Target DEKNAAC103454: MTQSNFPKAIVFDLDYTFWPCWCDAHISTPIRVQGKEIIDAKKFRVKLYPDVVPILEYLKERNVKIYTASRTGTPRIAQKMLKLFELDSYIDGSEWGYNSKVEHINRLVTRHNKDLDEEDKEYLKYEDMCLFDDEYRNSDVERLGVTFCHLVDEKLTWVDFRKGIQGWCSGVRAD

Starting minibinder: QLSPEALDAARDALERLQENPGGSGGPDFRDPAVLERFLEEKARKHPENREFYRAMIRELRAQ

Computed backbone of the complex, before any changes:
Amino acid sequence: MTQSNFPKAIVFDLDYTFWPCWCDAHISTPIRVQGKEIIDAKKFRVKLYPDVVPILEYLKERNVKIYTASRTGTPRIAQKMLKLFELDSYIDGSEWGYNSKVEHINRLVTRHNKDLDEEDKEYLKYEDMCLFDDEYRNSDVERLGVTFCHLVDEKLTWVDFRKGIQGWCSGVRAD
Amino acid sequence: QLSPEALDAARDALERLQENPGGSGGPDFRDPAVLERFLEEKARKHPENREFYRAMIRELRAQ
Repeated sequence: MTQSNFPKAIVFDLDYTFWPCWCDAHISTPIRVQGKEIIDAKKFRVKLYPDVVPILEYLKERNVKIYTASRTGTPRIAQKMLKLFELDSYIDGSEWGYNSKVEHINRLVTRHNKDLDEEDKEYLKYEDMCLFDDEYRNSDVERLGVTFCHLVDEKLTWVDFRKGIQGWCSGVRAD
Repeated sequence: QLSPEALDAARDALERLQENPGGSGGPDFRDPAVLERFLEEKARKHPENREFYRAMIRELRAQ
């Protein structure tokens, strides 16, 4: 039986993955966009990391599900940042709250599979998933079978994206 | 150099971190030594925001 060569779904953290801040600490409302930056009420400015949009476009072209999971204390700010950066159209689902990434992923998988049988090609197993995240403490998702892809430089880049996908491929193929 | 607005924003951000500890299993930012080391690492890894993190560290040390 031939295994898939690419994950069915990828989960991204937000703070220090898409953008260089903690939105619940750095950002004061209201926020607005100016050019490629979000500007907050106290003139703090933040841009997306440059590889974010190209990576999301690559995933959409391959019909990979794109999820986000964030522990932020201000999910409304993060949601507005996603909208102002025009990322909401790429994202198939999001989870929020102080819960562990394990709990976030469980809710995403439950929602993805709501109307699917295990025999369906679109049925999502944990082994079909990667989590890209800057915080190593979230590697506990590997207990589920999710591939954890650590962003050691605290930003999503093509280098780390390819490394994470290759790590997933190596794990799947070793079976 | 940070503007007066940016210095105020750094102070506010520090207070928010001290009042909103990370989720389960995260660092205990109520411990100033833990928070200082965390901010020093952020300053090293994110040079575009280095002065902002340094302002937070100065404020933390002044407490």

All structures and binding effects described here were predicted by computation, and none was measured in the laboratory.

## Step 1: A6Q and S24A

The first step paired A6Q in the binder's helix 1 with S24A in the following loop. Ala6 had no steady contact with the target, while Ser24 made backbone hydrogen bonds to target Arg71 and Arg137. The double mutant ranked higher than the starting design, and both mutations were kept.

Gln6 only grazed target Lys42 and Lys43, as Ala24 did target Arg137. Elsewhere, binder Glu5 gained a salt bridge with target Lys43, and binder Asn49 settled against target Phe44. The benefit may have been indirect, and neither mutation can be credited alone.

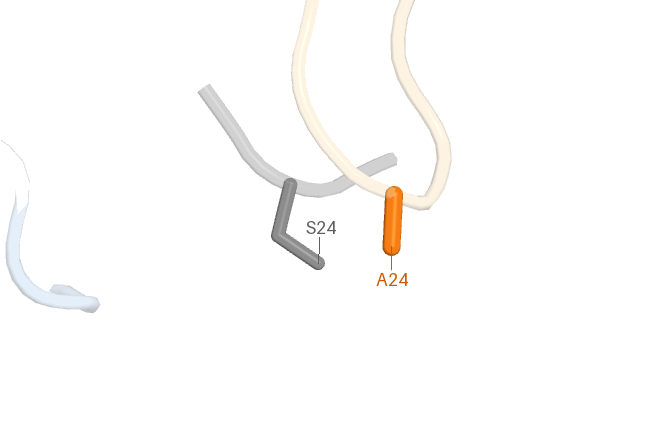
S24A, with the old binder overlaid on the new pose, the old side chain gray and the new one orange; target residues, blue in close-ups, are too distant to appear here. Only one of the repeated predictions is pictured each time, with dashes for its possible hydrogen bonds; the text follows the consensus of the predictions, so the two can differ.

## Step 2: N20R

N20R replaced a binder loop asparagine that lightly touched target Asp24 and Tyr98. The mutation was expected to enhance affinity and was carried forward. Arg20 lay against target Trp22 and formed a salt bridge with target Asp24, probably because its long, positively charged side chain suited both an aromatic ring and an acid. Binder Pro21 also gained contact with target Tyr98, although the bridge from binder Glu5 to target Lys43 was lost.

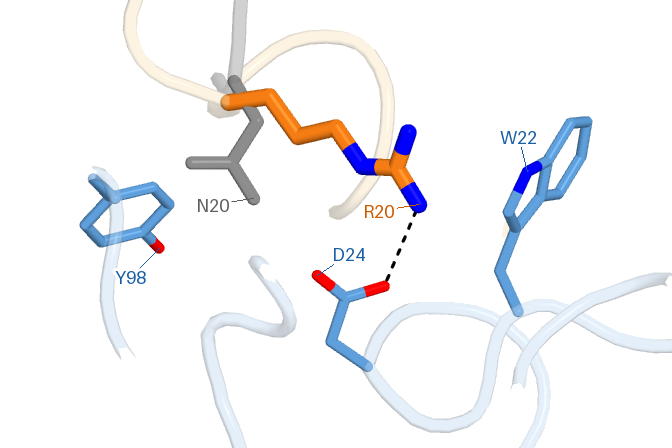
N20R beside target Trp22, Asp24 and Tyr98.

## Step 3: A9L

In helix 1, binder Ala9 rested against target Lys42. With A9L, the design ranked far lower than the best design so far. No reliable pose emerged, so the new contacts are unknown, but leucine may have been too bulky for the space that alanine's methyl group occupied.

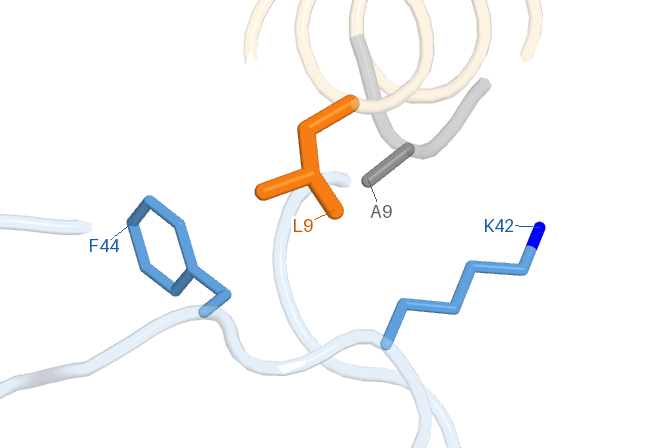
A9L with target Lys42 and Phe44.

## Step 4: R20M

R20M exchanged the binder arginine that contacted target Trp22 and Asp24 for a long, uncharged residue. This variant was predicted to bind worse and was dropped. Met20 sat against target Asp24 and Ala25, and binder Glu5 regained its bridge to target Lys43. These contacts apparently did not make up for losing the charge pair with Asp24 and the packing against Trp22.

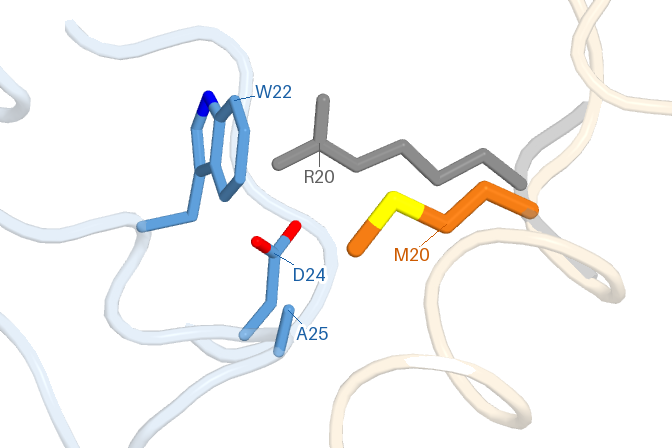
R20M near target Trp22, Asp24 and Ala25.

## Step 5: G25W and K45Y

G25W and K45Y were made together. Binder Gly25, in a loop, had only brushed target Arg137. Binder Lys45, in helix 2, had hydrogen-bonded to the backbone of target Val152 and lain against target Glu154 in a salt bridge. The pair ranked lower, and neither mutation was kept.

Trp25 made a backbone hydrogen bond to target Arg71 and spread over target Arg71, Tyr98, Asn99 and Ser100, but Tyr45 found no lasting contact. Binder Pro21 gained a backbone hydrogen bond to target Tyr98, while binder Phe38 left target Trp22. Losing the lysine's interactions may have outweighed the new loop contacts, though the two effects were not separated.

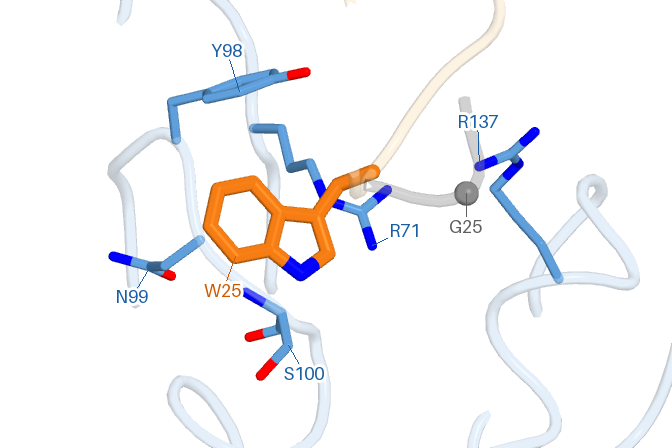
G25W with target Arg71, Tyr98, Asn99, Ser100 and Arg137, the old binder overlaid on the new pose.

## Step 6: K45R

K45R kept the positive charge of the binder lysine that engaged target Val152 and Glu154. Predicted affinity was essentially unchanged, and lysine stayed. Arg45 preserved the hydrogen bond to the Val152 backbone and the packing against Glu154, but not the salt bridge, which suggests that this bridge was dispensable when the other contacts held.

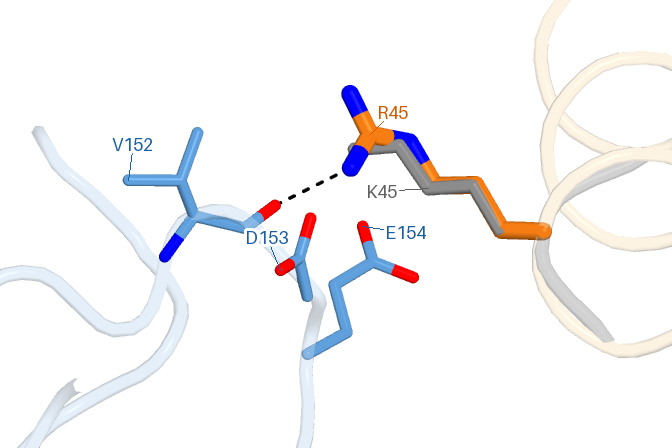
K45R alongside target Val152, Asp153 and Glu154.

## Step 7: A13I and E48K

This step combined A13I in helix 1 with E48K in the loop after helix 2. Binder Ala13 had been in slight contact with target Ala25 and His26, and binder Glu48 with target Pro20. Together the mutations were expected to reduce affinity sharply, and both were discarded. The complex could not be modelled with confidence. Crowding by the branched isoleucine, the charge reversal or both could have been responsible.

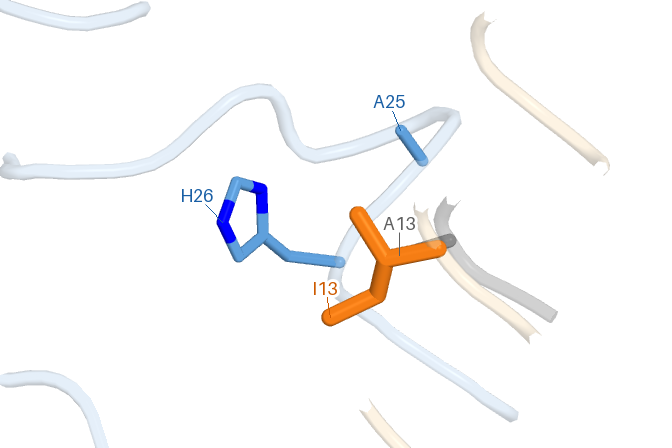
A13I next to target Ala25 and His26.

## Step 8: A13K

A13K changed only the binder alanine that skimmed target Ala25 and His26. The design ranked far lower and was set aside. Lys13 reached target Trp22, Asp24 and Ala25, forming a salt bridge with Asp24. However, binder Asp8 and Asp12 lost their bridges to target Lys42, and binder Arg16 lost its hydrogen bond to target Ser28. Making room for a long side chain probably disturbed the fit of helix 1.

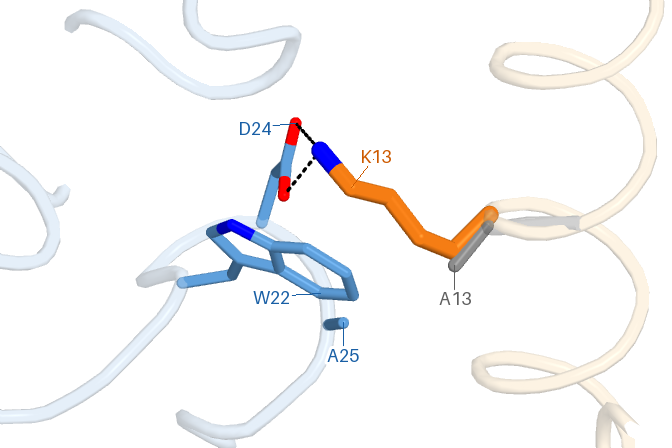
A13K with target Trp22, Asp24 and Ala25, the old binder superimposed on the new pose.

## Step 9: H46Y

Binder His46, just after helix 2, sat against target Tyr16 and Glu154 and hydrogen-bonded to the latter. The H46Y variant was predicted to bind far worse, so histidine was retained. Tyr46 instead contacted target Pro20 and Tyr49, with a hydrogen bond to Tyr49. Binder Arg16 lost its hydrogen bonds to target Ile27 and Ser28, and binder Lys45 stopped packing against Glu154. The larger ring seemingly could not take histidine's place, and the disturbance appears to have reached helix 1.

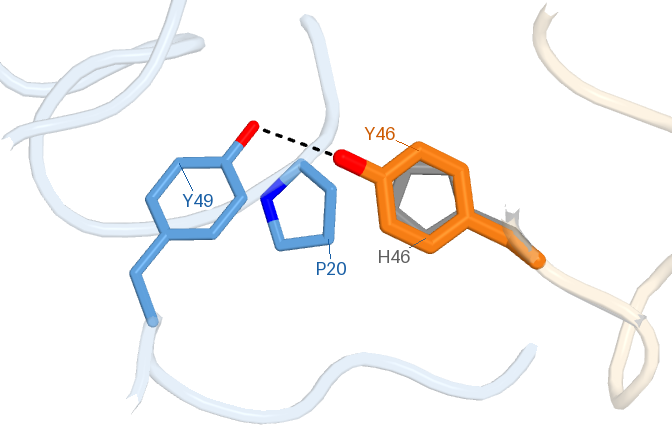
H46Y with target Pro20 and Tyr49, the old binder overlaid on the new pose.

## Step 10: R16Y and F52M

R16Y in helix 1 was paired with F52M in helix 3. Binder Arg16 had rested on target Ala25 and hydrogen-bonded to target Ser28 and the backbone of Ala25 and Ile27. Binder Phe52 had lain against target His26 and Phe44. The combination ranked far lower and was not kept.

Met52 held the same partners as the phenylalanine. The binder's new Tyr16 touched target Asp24 and Ala25, with a hydrogen bond to Asp24 in place of arginine's network. Binder Leu17 also lost its packing against target Ala25, as did binder Arg20 against target Trp22. R16Y seems the likelier cause, although it was not tested alone.

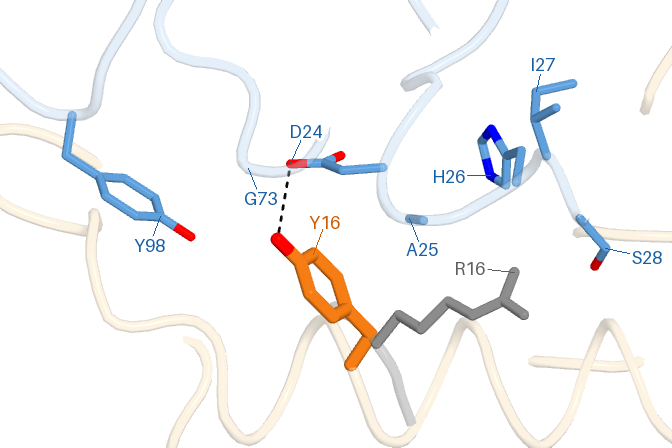
R16Y among target residues including Asp24, Ala25, Ile27 and Ser28.

## Step 11: R16E

R16E reversed the charge of the binder arginine that hydrogen-bonded to target Ala25, Ile27 and Ser28. It was expected to reduce affinity greatly and was rejected. Glu16 still touched Ala25, but it made none of those hydrogen bonds and put a negative charge near target Asp24. Repulsion probably added to the cost of losing arginine's hydrogen-bond donors.

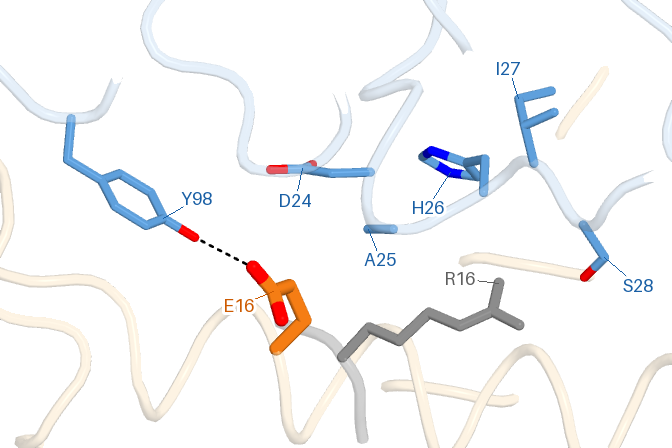
R16E with target Asp24 through Ser28 and Tyr98.

## Step 12: R20D

R20D put a short acid where binder Arg20 had met target Trp22 and Asp24. The result ranked lower than the best design so far. Asp20 formed salt bridges with target Arg71 and Arg137, and the binder shifted. Binder Arg16 and Lys42 gained bridges to target Asp24 and Asp134, respectively, and binder Asn49 hydrogen-bonded to target Tyr16. Meanwhile, binder Glu5, Asp8 and Ala9 lost their hold on target Lys42. The new charge pairs were apparently worth less than the original arrangement.

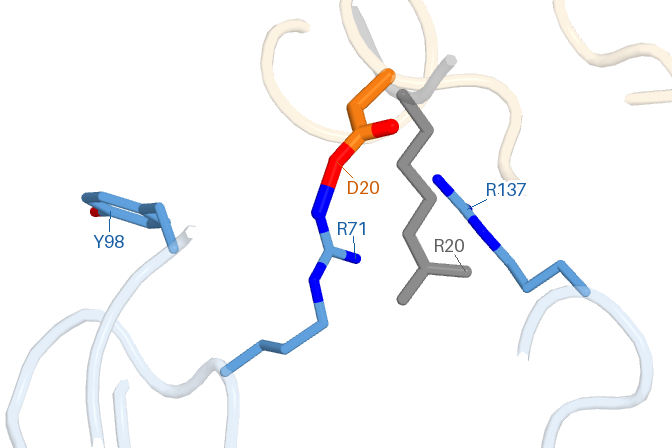
R20D with target Arg71, Tyr98 and Arg137, the old binder superimposed on the new pose.

## Step 13: E48L

E48L made a hydrophobic residue of the binder loop glutamate that just reached target Pro20. The variant was predicted to bind far worse, and glutamate stayed. Leu48 had no persistent contact with the target, while binder Ala13 gained packing against target His26. These contacts do not explain so large a drop.

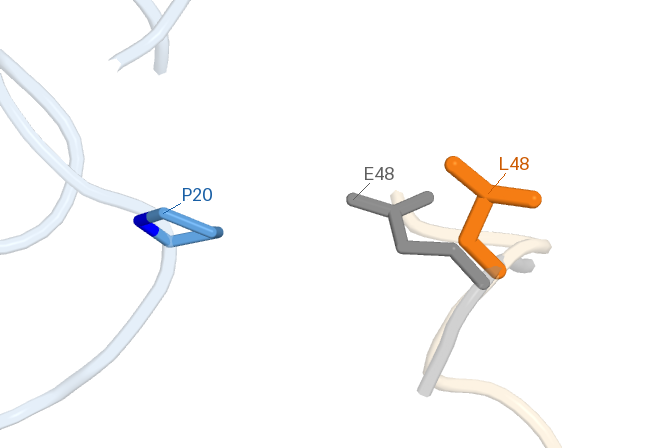
E48L near target Pro20.

## Step 14: A9W

A9W placed a large aromatic side chain where binder Ala9 met target Lys42. This design ranked far lower and was abandoned. As with leucine, no dependable pose was found, which supports the inference that this position had room only for a small residue.

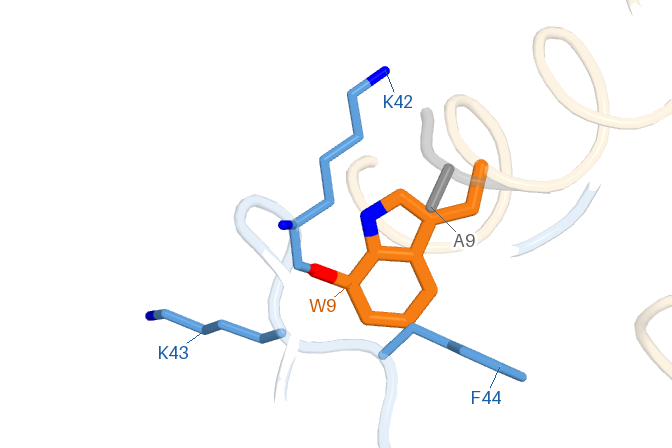
A9W with target Lys42, Lys43 and Phe44.

## Step 15: R20S

In R20S, a small polar residue replaced the binder arginine that spanned target Trp22 and Asp24. The mutation was expected to reduce affinity, so arginine remained. Ser20 made no stable contact, and binder Arg16 lost its hydrogen bond to the backbone of target Ile27. Like asparagine, methionine and aspartate, serine lacked the combination of reach and positive charge that this site seemed to favor.

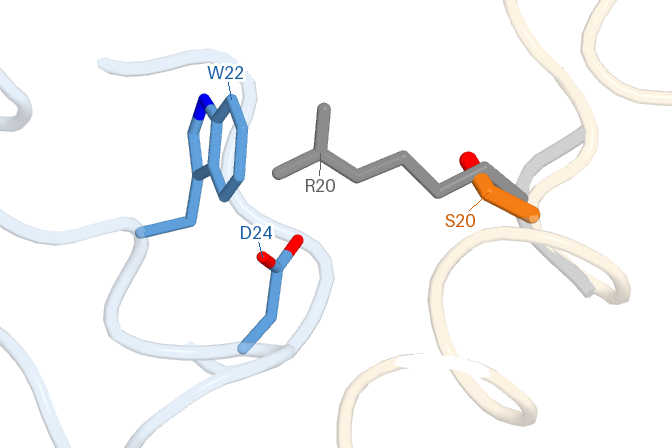
R20S beside target Trp22 and Asp24.

## Step 16: H46E

H46E introduced an acid where binder His46 had touched target Tyr16 and hydrogen-bonded to target Glu154. Predicted binding was far worse, and the mutation was dropped. Glu46 stayed against Tyr16 but lost Glu154, and binder Lys45 lost both its hydrogen bond to target Val152 and its packing against Glu154. Repulsion between the glutamates may have loosened this end of the interface.

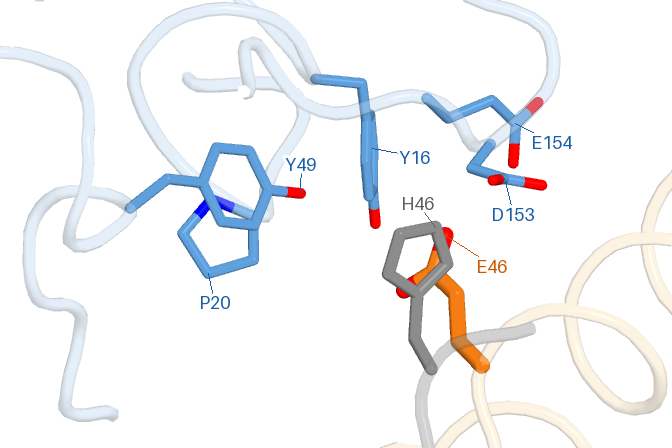
H46E with target Tyr16, Pro20, Tyr49, Asp153 and Glu154.

## Step 17: E5M and L39E

E5M in helix 1 came with L39E in helix 2. Binder Glu5 had leaned on target Lys42, and binder Leu39 on target Trp22. The pair ranked about level with the best design so far and was not adopted.

Neither new side chain held a steady contact, and the pose moved. Binder Asp8, Ala9 and Asp12 lost their interactions with target Lys42, while binder Gln1 gained a backbone hydrogen bond to it. Binder Gln6 settled on target Ala25 and hydrogen-bonded to the backbone of target Ile27. The gains may have roughly offset the losses.

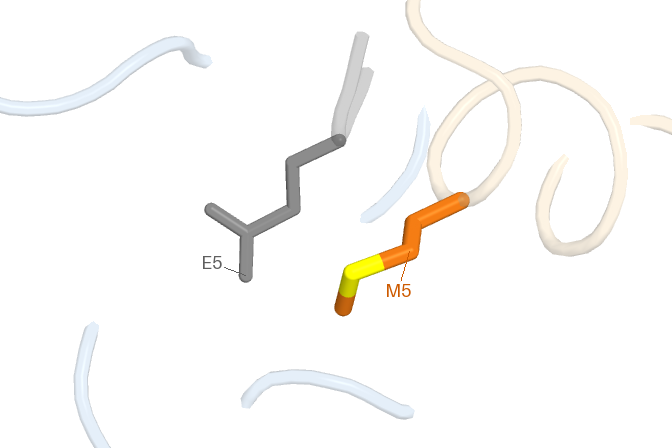
E5M, with the old binder overlaid on the new pose and no target residue near enough to be drawn.

## Step 18: F38V

F38V shrank a residue in the binder's helix 2 that lay against target Trp22. The variant was predicted to bind better, and the mutation was kept. Val38 still contacted Trp22, while binder Pro21 and Ala24 gained backbone hydrogen bonds to target Tyr98 and Arg137, respectively. The smaller hydrophobic side chain may have let the binder's loop settle more closely against the target.

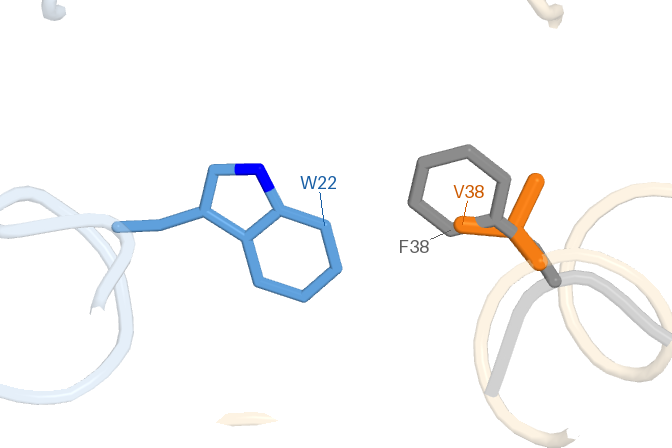
F38V against target Trp22.

## The final design

The best design overall carried A6Q, N20R, S24A and F38V. It ranked far higher than the starting design, and its interface was modelled with confidence.

Final sequence: QLSPEQLDAARDALERLQERPGGAGGPDFRDPAVLERVLEEKARKHPENREFYRAMIRELRAQ

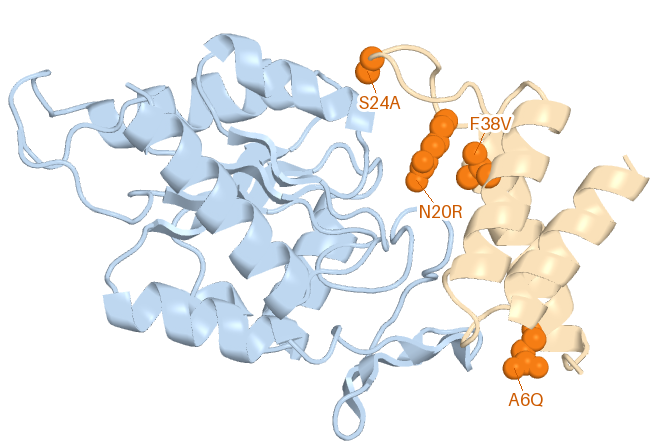
The whole final complex, with the target pale blue, the binder pale orange and the side chains that differ from the start shown as orange spheres.

## What this target wants from a binder

The predictions favored long, positively charged hydrogen-bond donors facing the target loop from Trp22 to Ser28. Binder Arg16 bonded to that loop's backbone and to Ser28, while binder Arg20 combined packing against Trp22 with a salt bridge to Asp24. Hydrophobic binder residues Leu17, Val38 and Leu39 also gathered around target Trp22, with valine preferred to phenylalanine at position 38. The binder loop from Pro21 to Ala24 met target Tyr98 and Arg137 largely through backbone hydrogen bonds.

Elsewhere, the favored design matched charges, pairing binder Asp8 and Asp12 with target Lys42, and binder Lys42 and Lys45 with target Glu154. Arginine served about equally at binder position 45. At position 46, histidine was strongly preferred to tyrosine or glutamate beside target Tyr16 and Glu154. Binder Phe52 covered target His26 and Phe44, and binder Tyr53 hydrogen-bonded to target Tyr16, though neither was tested alone.

The predictions argued against bulky side chains at binder positions 9 and 13, against acids at 16, 20 and 46, and against replacing binder Glu48 despite its slight contact. Variants that made new contacts at the expense of established ones generally ranked no higher, so the predictions favored adding interactions while leaving the existing fit intact.